# Substitutions in a minibinder against an anti-sigma factor antagonist

The target was an anti-sigma factor antagonist from Actinomycetes.

Target sequence: MTDSDLHLDIVETRGPLAVAAVRGEMDLHTTADFYPRATALIDDHPHVILDLSGITFCDSSGLNTLLRLRRHADENGGRLTLAAPTDRVMHILRLTGIDTVFPLYADVTEARAAQPPRPS

Starting binder: SDEEKAAIVFYYINKFIEVGAEYFSEEEIEEMKRLYEENKDNPELEDVMFMLKGLIEHIEKEKAQ

Predicted starting complex, target first:
């Protein structure tokens, strides 16, 4: 079975923070259903780390969707952070300059370290 | 329309992803630059024009190799 779905798996939640793994291809056929699921997560957890390690392909629709989600997180007083892009996805982010407008980390551990919460 | 301009930018991004910088003619690069200059101050296209500018710079860097 050829599966063109894009999967969003919540790995962890901690107050205003969620970590979610994304798997599949981000393109015109998959992002329309993905976007509302991602915005719902952001509505509940304004700070989201998206683990991109499972993304095998990303085109202009995928890039635009990431930018729309960035705005949504900002509007909710949070921030969308990207983690662990594959070399192919990283190349696409860099060629468009999108790597400069996201907090972007080589792995989820580094992305977590960059997040609030404030220690007490 | 703003939708049509965004679609043109997405066409160029997808072309680069598929075939790379070598397949962009100087004429196409000049058309991309014109599209950017004509629309860079349009707030409805801010994200799209940001991506277009990055793409142009990347293509020119690669072709200068």
């Amino acid at each position: 079975m050829t599966d063109s779905d894009l999967h969003l798996d919540i790995v962890e939640t901690r107050g205003p923070l969620a970590v979610a793994a994304v798997r599949g291809e981000m393109d015109l056929h998959t992002t329309a259903d993905f976007y509302p699921r991602a915005t719902a997560l952001i509505d509940d957890h304004p700070h989201v780390i998206l683990d991109l390690s499972g993304i095998t392909f990303c085109d202009s629709s995928g890039l635009n969707t990431l930018l729309r989600l960035r705005r949504h997180a900002d509007e909710n007083g949070g921030r969308l952070t990207l983690a662990a892009p594959t070399d192919r996805v990283m190349h696409i982010l860099r060629l468009t300059g999108i790597d400069t407008v996201f907090p972007l980390y080589a792995d989820v551990t580094e992305a977590r370290a960059a997040q609030p919460p404030r220690p007490s | 329309s703003d939708e049509e301009k965004a679609a043109i930018v997405f066409y160029y991004i997808n072309k680069f992803i598929e075939v790379g910088a070598e397949y962009f003619s100087e004429e196409e690069i000049e058309e991309m630059k014109r599209l950017y200059e004509e629309n860079k101050d349009n707030p409805e296209l801010e994200d799209v024009m940001f991506m277009l500018k990055g793409l142009i710079e990347h293509i020119e860097k690669e072709k200068a190799q």

All structures and binding outcomes described here were predicted from models of the complex, not measured.

1. I17L, in the binder's first helix, left the ranking essentially unchanged. Isoleucine had rested against target F57, D59 and I92, whereas leucine kept I92 and exchanged the others for L95. Moving the side chain's branch point apparently made an even trade, and the starting design remained the parent.

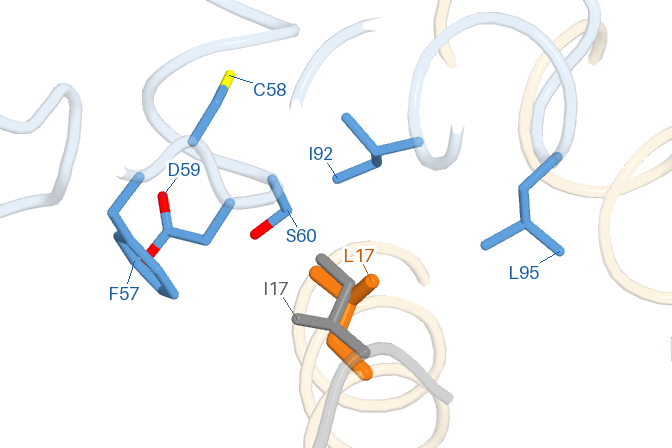
Binder I17L near target F57, D59, I92 and L95, with the old side chain gray, the new one orange and target residues blue. The close-ups each come from a single predicted structure, whose polar contacts are dashed; the discussion ignores those that don't recur across predictions.

2. I13M+I17L+D47N ranked worse and was dropped. The model could not place this mutant reliably. In the parent, I13 in helix 1 touched target S60, while D47 in helix 3 lay against target L67 and formed a salt bridge with R71. Neutral asparagine cannot form that bridge, but the methionine may also have contributed.

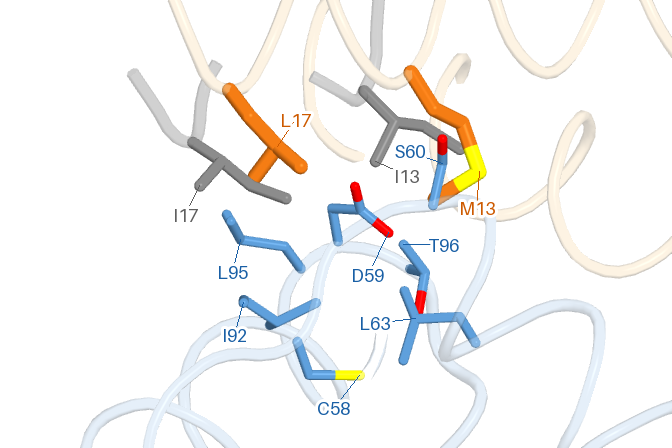
Binder I17L and I13M near target S60, I92, L95 and T96.

3. E62P was predicted to be tolerated, and the parent stayed. Neither residue made lasting contact with the target. Proline usually disrupts helices, but this close to the end of helix 3 it probably had little to disturb.

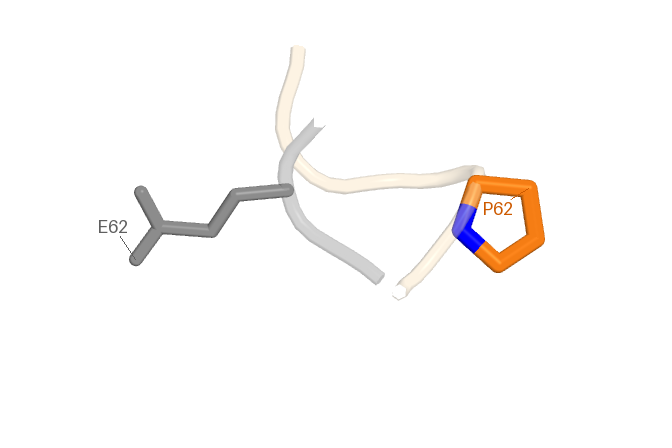
Binder E62P, with the old binder superimposed on the new pose and no target residue close enough to draw.

4. F10T+F50H+M51N+H58L ranked below the parent and was discarded. No dependable complex emerged. Binder F10, in helix 1, had covered target S60 and N64. From helix 3, F50 had met target G97, I98 and V101, M51 had met L63, L67, T96 and I98, and H58 had touched L95. Making several large hydrophobic residues polar plausibly undermined this packing, although no single substitution could be blamed.

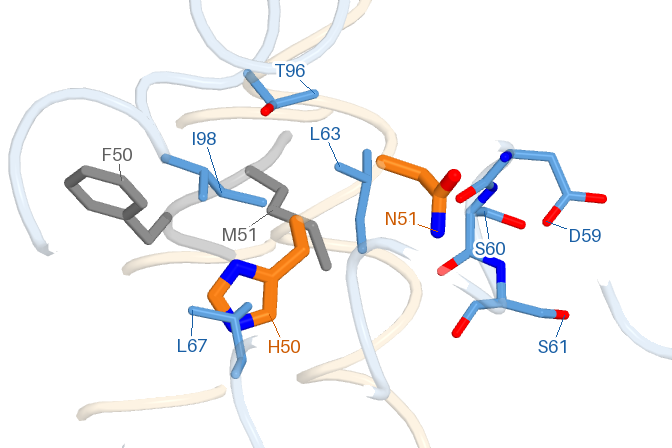
Binder M51N and F50H, overlaid on the parent's pose near target L63, L67, T96 and I98.

5. N14D ranked far better and became the parent. Like asparagine, the aspartate in helix 1 hydrogen-bonded to the side chain and backbone of target S60, although it also brought negative charge close to target D59. S60 begins a helix, where backbone NH groups tend to be exposed. A charged acceptor probably suited that spot well enough to outweigh the repulsion.

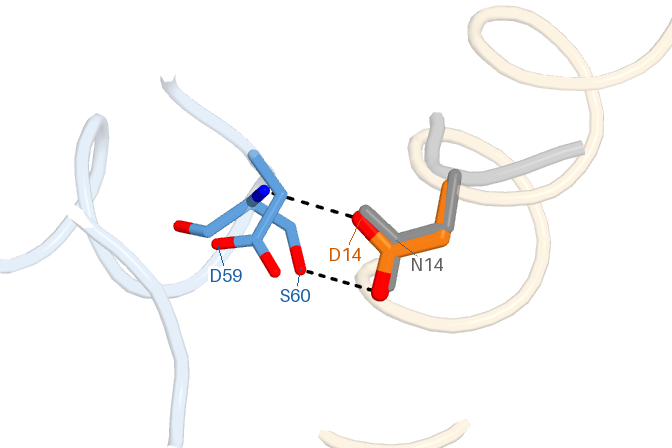
Binder N14D beside target D59 and S60.

6. E28D+G54A+L55V was predicted to be advantageous and was carried forward. In helix 3, G54 had only grazed target L95 and T96, whereas alanine settled against T96. Position 55 stayed marginal, and position 28, in helix 2, remained off the interface. Binder H58 gained a hydrogen bond to the target's R94 backbone, while I13 and M51 lost touch with T96. Alanine's added methyl group and helix preference offer a plausible explanation, but it was not tested alone.

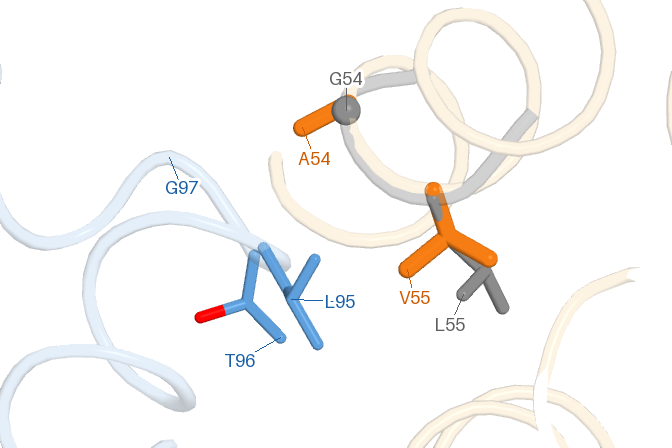
Binder G54A and L55V near target L95, T96 and G97.

7. V48P made no appreciable difference to the ranking and was not kept. Valine and proline alike only brushed target N64. The position lies early in helix 3, where proline is often easier to accommodate.

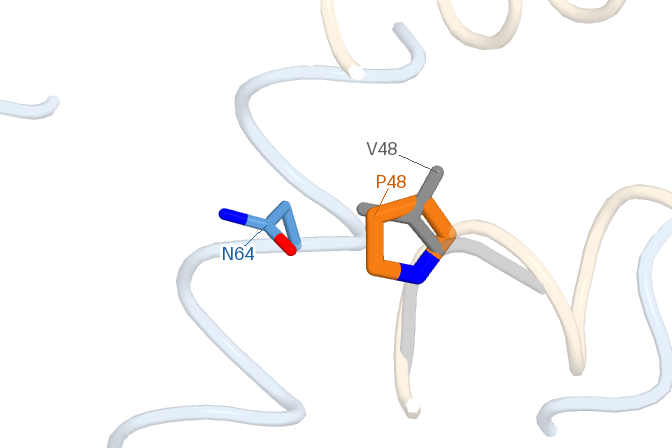
Binder V48P beside target N64.

8. F16L+D47K+M51L+A54G was predicted to be severely damaging and was rejected. Its binding pose was uncertain, so only the parent's contacts offered clues. Lysine replaced the aspartate paired with target R71, inviting repulsion. The other substitutions shrank F16 in helix 1, next to target L95, reshaped M51 and removed the methyl group against target T96. Any of these could have mattered.

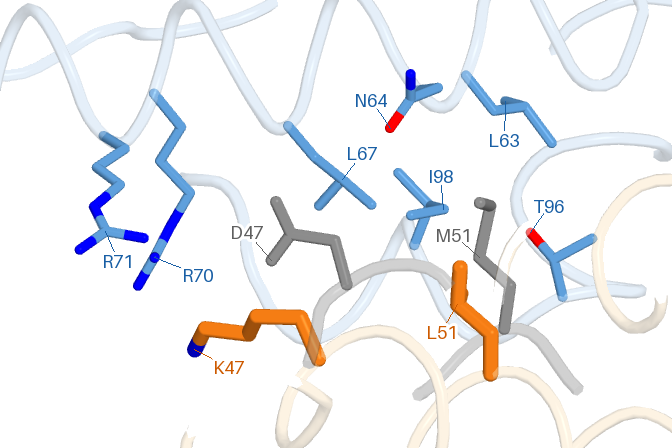
Binder M51L and D47K near target L63, L67, R71 and I98.

9. H58W was tolerated in the predictions without displacing the parent. Histidine had touched target L95 and hydrogen-bonded to the R94 backbone. Tryptophan lay against both residues and bonded to their backbones. More contact at this end of helix 3 did not translate into a better rank.

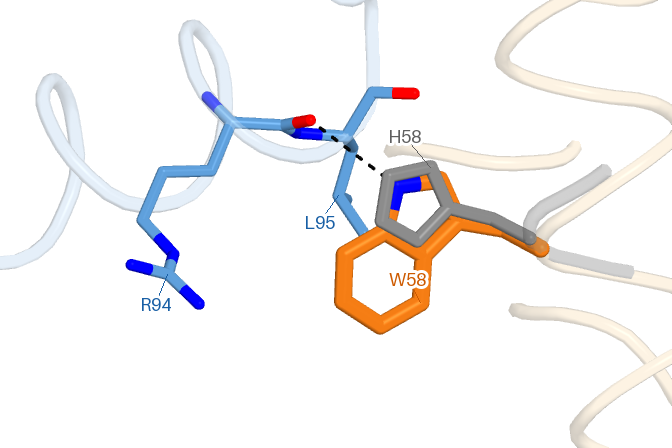
Binder H58W beside target R94 and L95.

10. D14N+Y23G+V55L+H58N ranked far worse, so the parent stood. N14 still hydrogen-bonded to target S60, L55 and N58 lay against target L95, and N58 bonded to the backbone of L95 instead of R94. Loop position 23 made no steady contact. Binder I13 and M51 regained target T96, but M51 lost L63 and N64. Undoing the substitution that helped so much in mutant 5 was the likeliest cause, though not an isolated one.

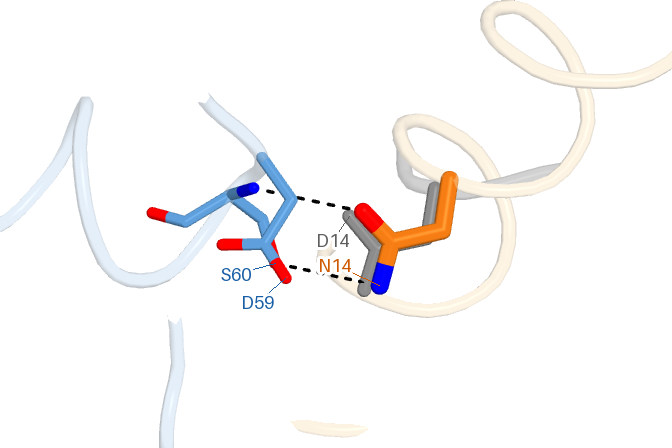
Binder D14N beside target D59 and S60.

11. I17L ranked better this time and gave the next parent. Leucine again held target I92 and reached L95, giving up D59. Unlike in mutant 1, the isoleucine it replaced had no F57 contact to lose, which may have made the trade more favorable. The value of a substitution can depend on the rest of the binder.

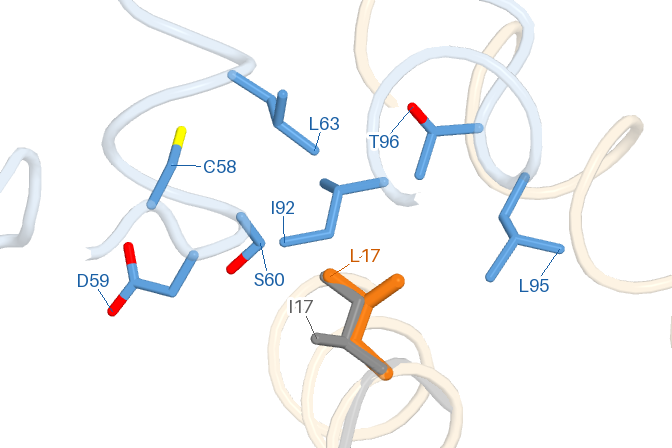
Binder I17L near target D59, I92, L95 and T96.

12. V48P+L52F+H58N+K61R, all in helix 3, was predicted to be advantageous and was adopted. N58 hydrogen-bonded to the target's L95 backbone, replacing histidine's bond to R94 and its packing against L95. P48 still only skimmed target N64, and positions 52 and 61 stayed off the interface. Binder L17 and M51 picked up target T96, and F50 picked up I98. A subtly closer fit may explain the gain, which could not be assigned to one substitution.

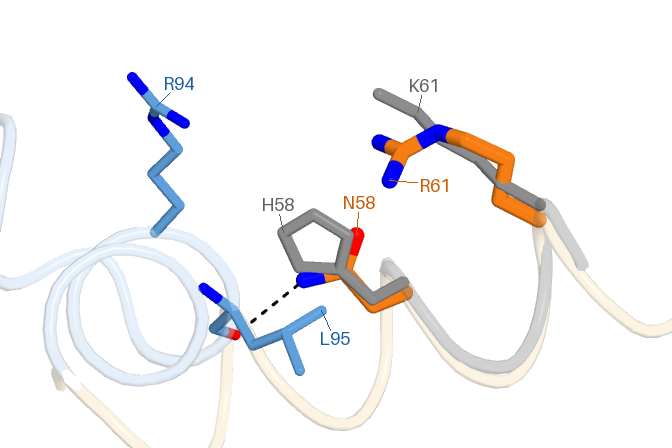
Binder H58N and K61R near target R94 and L95.

13. F16M+E46D+M51E+N58H fell far below the parent in rank and was set aside. In helix 3, E46 had formed a salt bridge with target R71, which the shorter aspartate scarcely reached. E51 kept target L63 and L67 and hydrogen-bonded to the N64 backbone, but lost T96 and I98. M16 and H58 touched target L95, though the backbone bond from position 58 disappeared, as did binder L17's contact with T96. Placing a charge among hydrophobic residues and losing the salt bridge were both plausible costs.

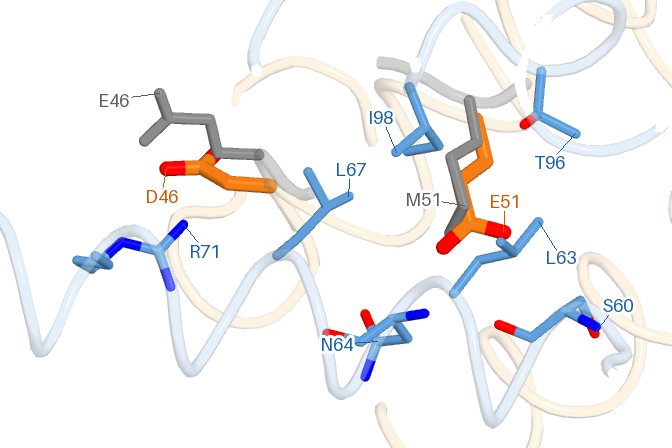
Binder M51E and E46D near target L63, N64, L67 and R71.

14. F10T alone was predicted to be highly damaging and was not retained. The mutant could not be positioned with confidence. Phenylalanine had spread across target S60 and N64, suggesting that even these polar residues offer a surface for a broad ring that small threonine cannot cover.

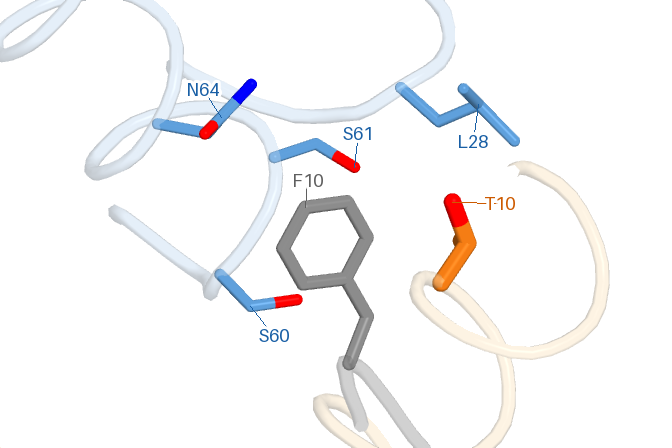
Binder F10T, overlaid on the parent's pose near target S60 and N64.

15. M51I also ranked far worse, leaving the parent in place. Methionine had spanned target L63, N64, L67, T96 and I98. Isoleucine retained only L63 and L67, and neighboring binder F50 lost target G97. Hydrophobicity was evidently not enough: the site seems to need methionine's reach and flexibility.

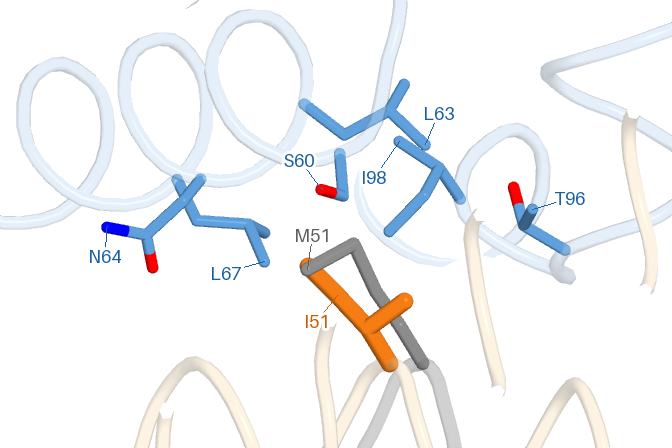
Binder M51I near target L63, N64, L67, T96 and I98.

16. F10L+D14E+L17Y+E46K was predicted to be strongly damaging and was dropped. The model found no trustworthy arrangement. The substitutions removed the ring over target S60 and N64, lengthened the acid bonded to S60, enlarged the residue against I92, L95 and T96, and reversed a charge paired with R71. Their separate effects could not be resolved.

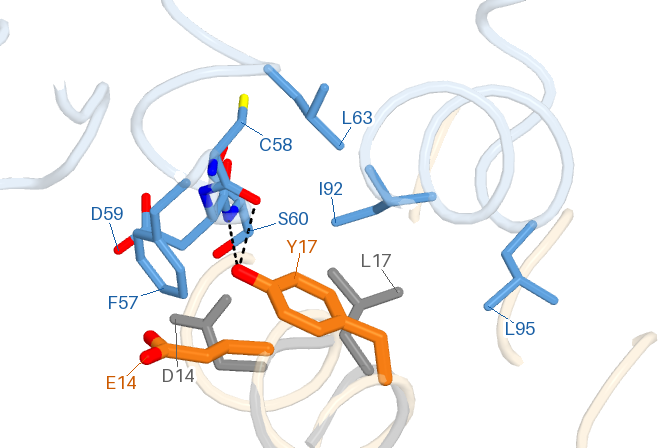
Binder L17Y and D14E near target D59, S60, I92 and L95.

The best design overall was mutant 12, which ranked far better than the start and had a confidently predicted interface. It carried N14D+I17L+E28D+V48P+L52F+G54A+L55V+H58N+K61R.

Final binder: SDEEKAAIVFYYIDKFLEVGAEYFSEEDIEEMKRLYEENKDNPELEDPMFMFKAVIENIEREKAQ

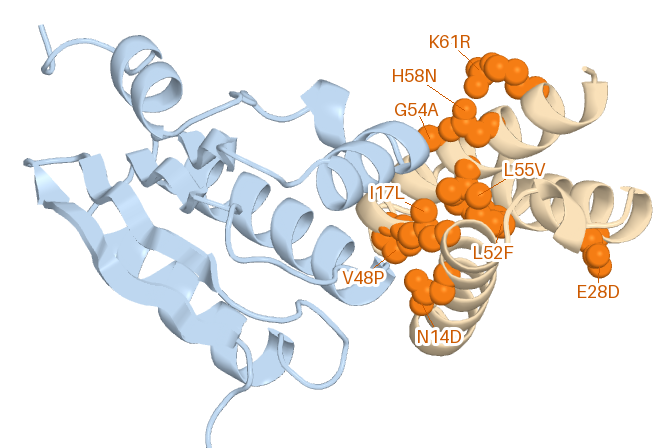
The final complex, with the target pale blue, the binder pale orange and side chains that differ from the start shown as orange spheres.

For this target, the predictions favor a binder whose first and third helices combine fitted hydrophobic side chains with well-placed acids. Single substitutions gave the firmest evidence: aspartate at binder position 14 to hydrogen-bond with target S60, phenylalanine at 10 over S60 and N64, and methionine at 51 bridging from L63 and L67 to T96 and I98. Leucine at 17, against target I92, L95 and T96, helped only in the later parent.

With less direct support, the models favor binder I13 against target S60, F16 against L95, F50 against G97, I98 and V101, A54 against T96, and acids at 46 and 47 facing R71. Binder position 58 accepted side chains of quite different sizes that could hydrogen-bond to the target backbone around R94 and L95.

The predictions argue against a small residue at binder position 10 and against isoleucine at 51. More tentatively, since these appeared only in combinations, they disfavor polar residues at 50 and 51 and positive charge opposite target R71.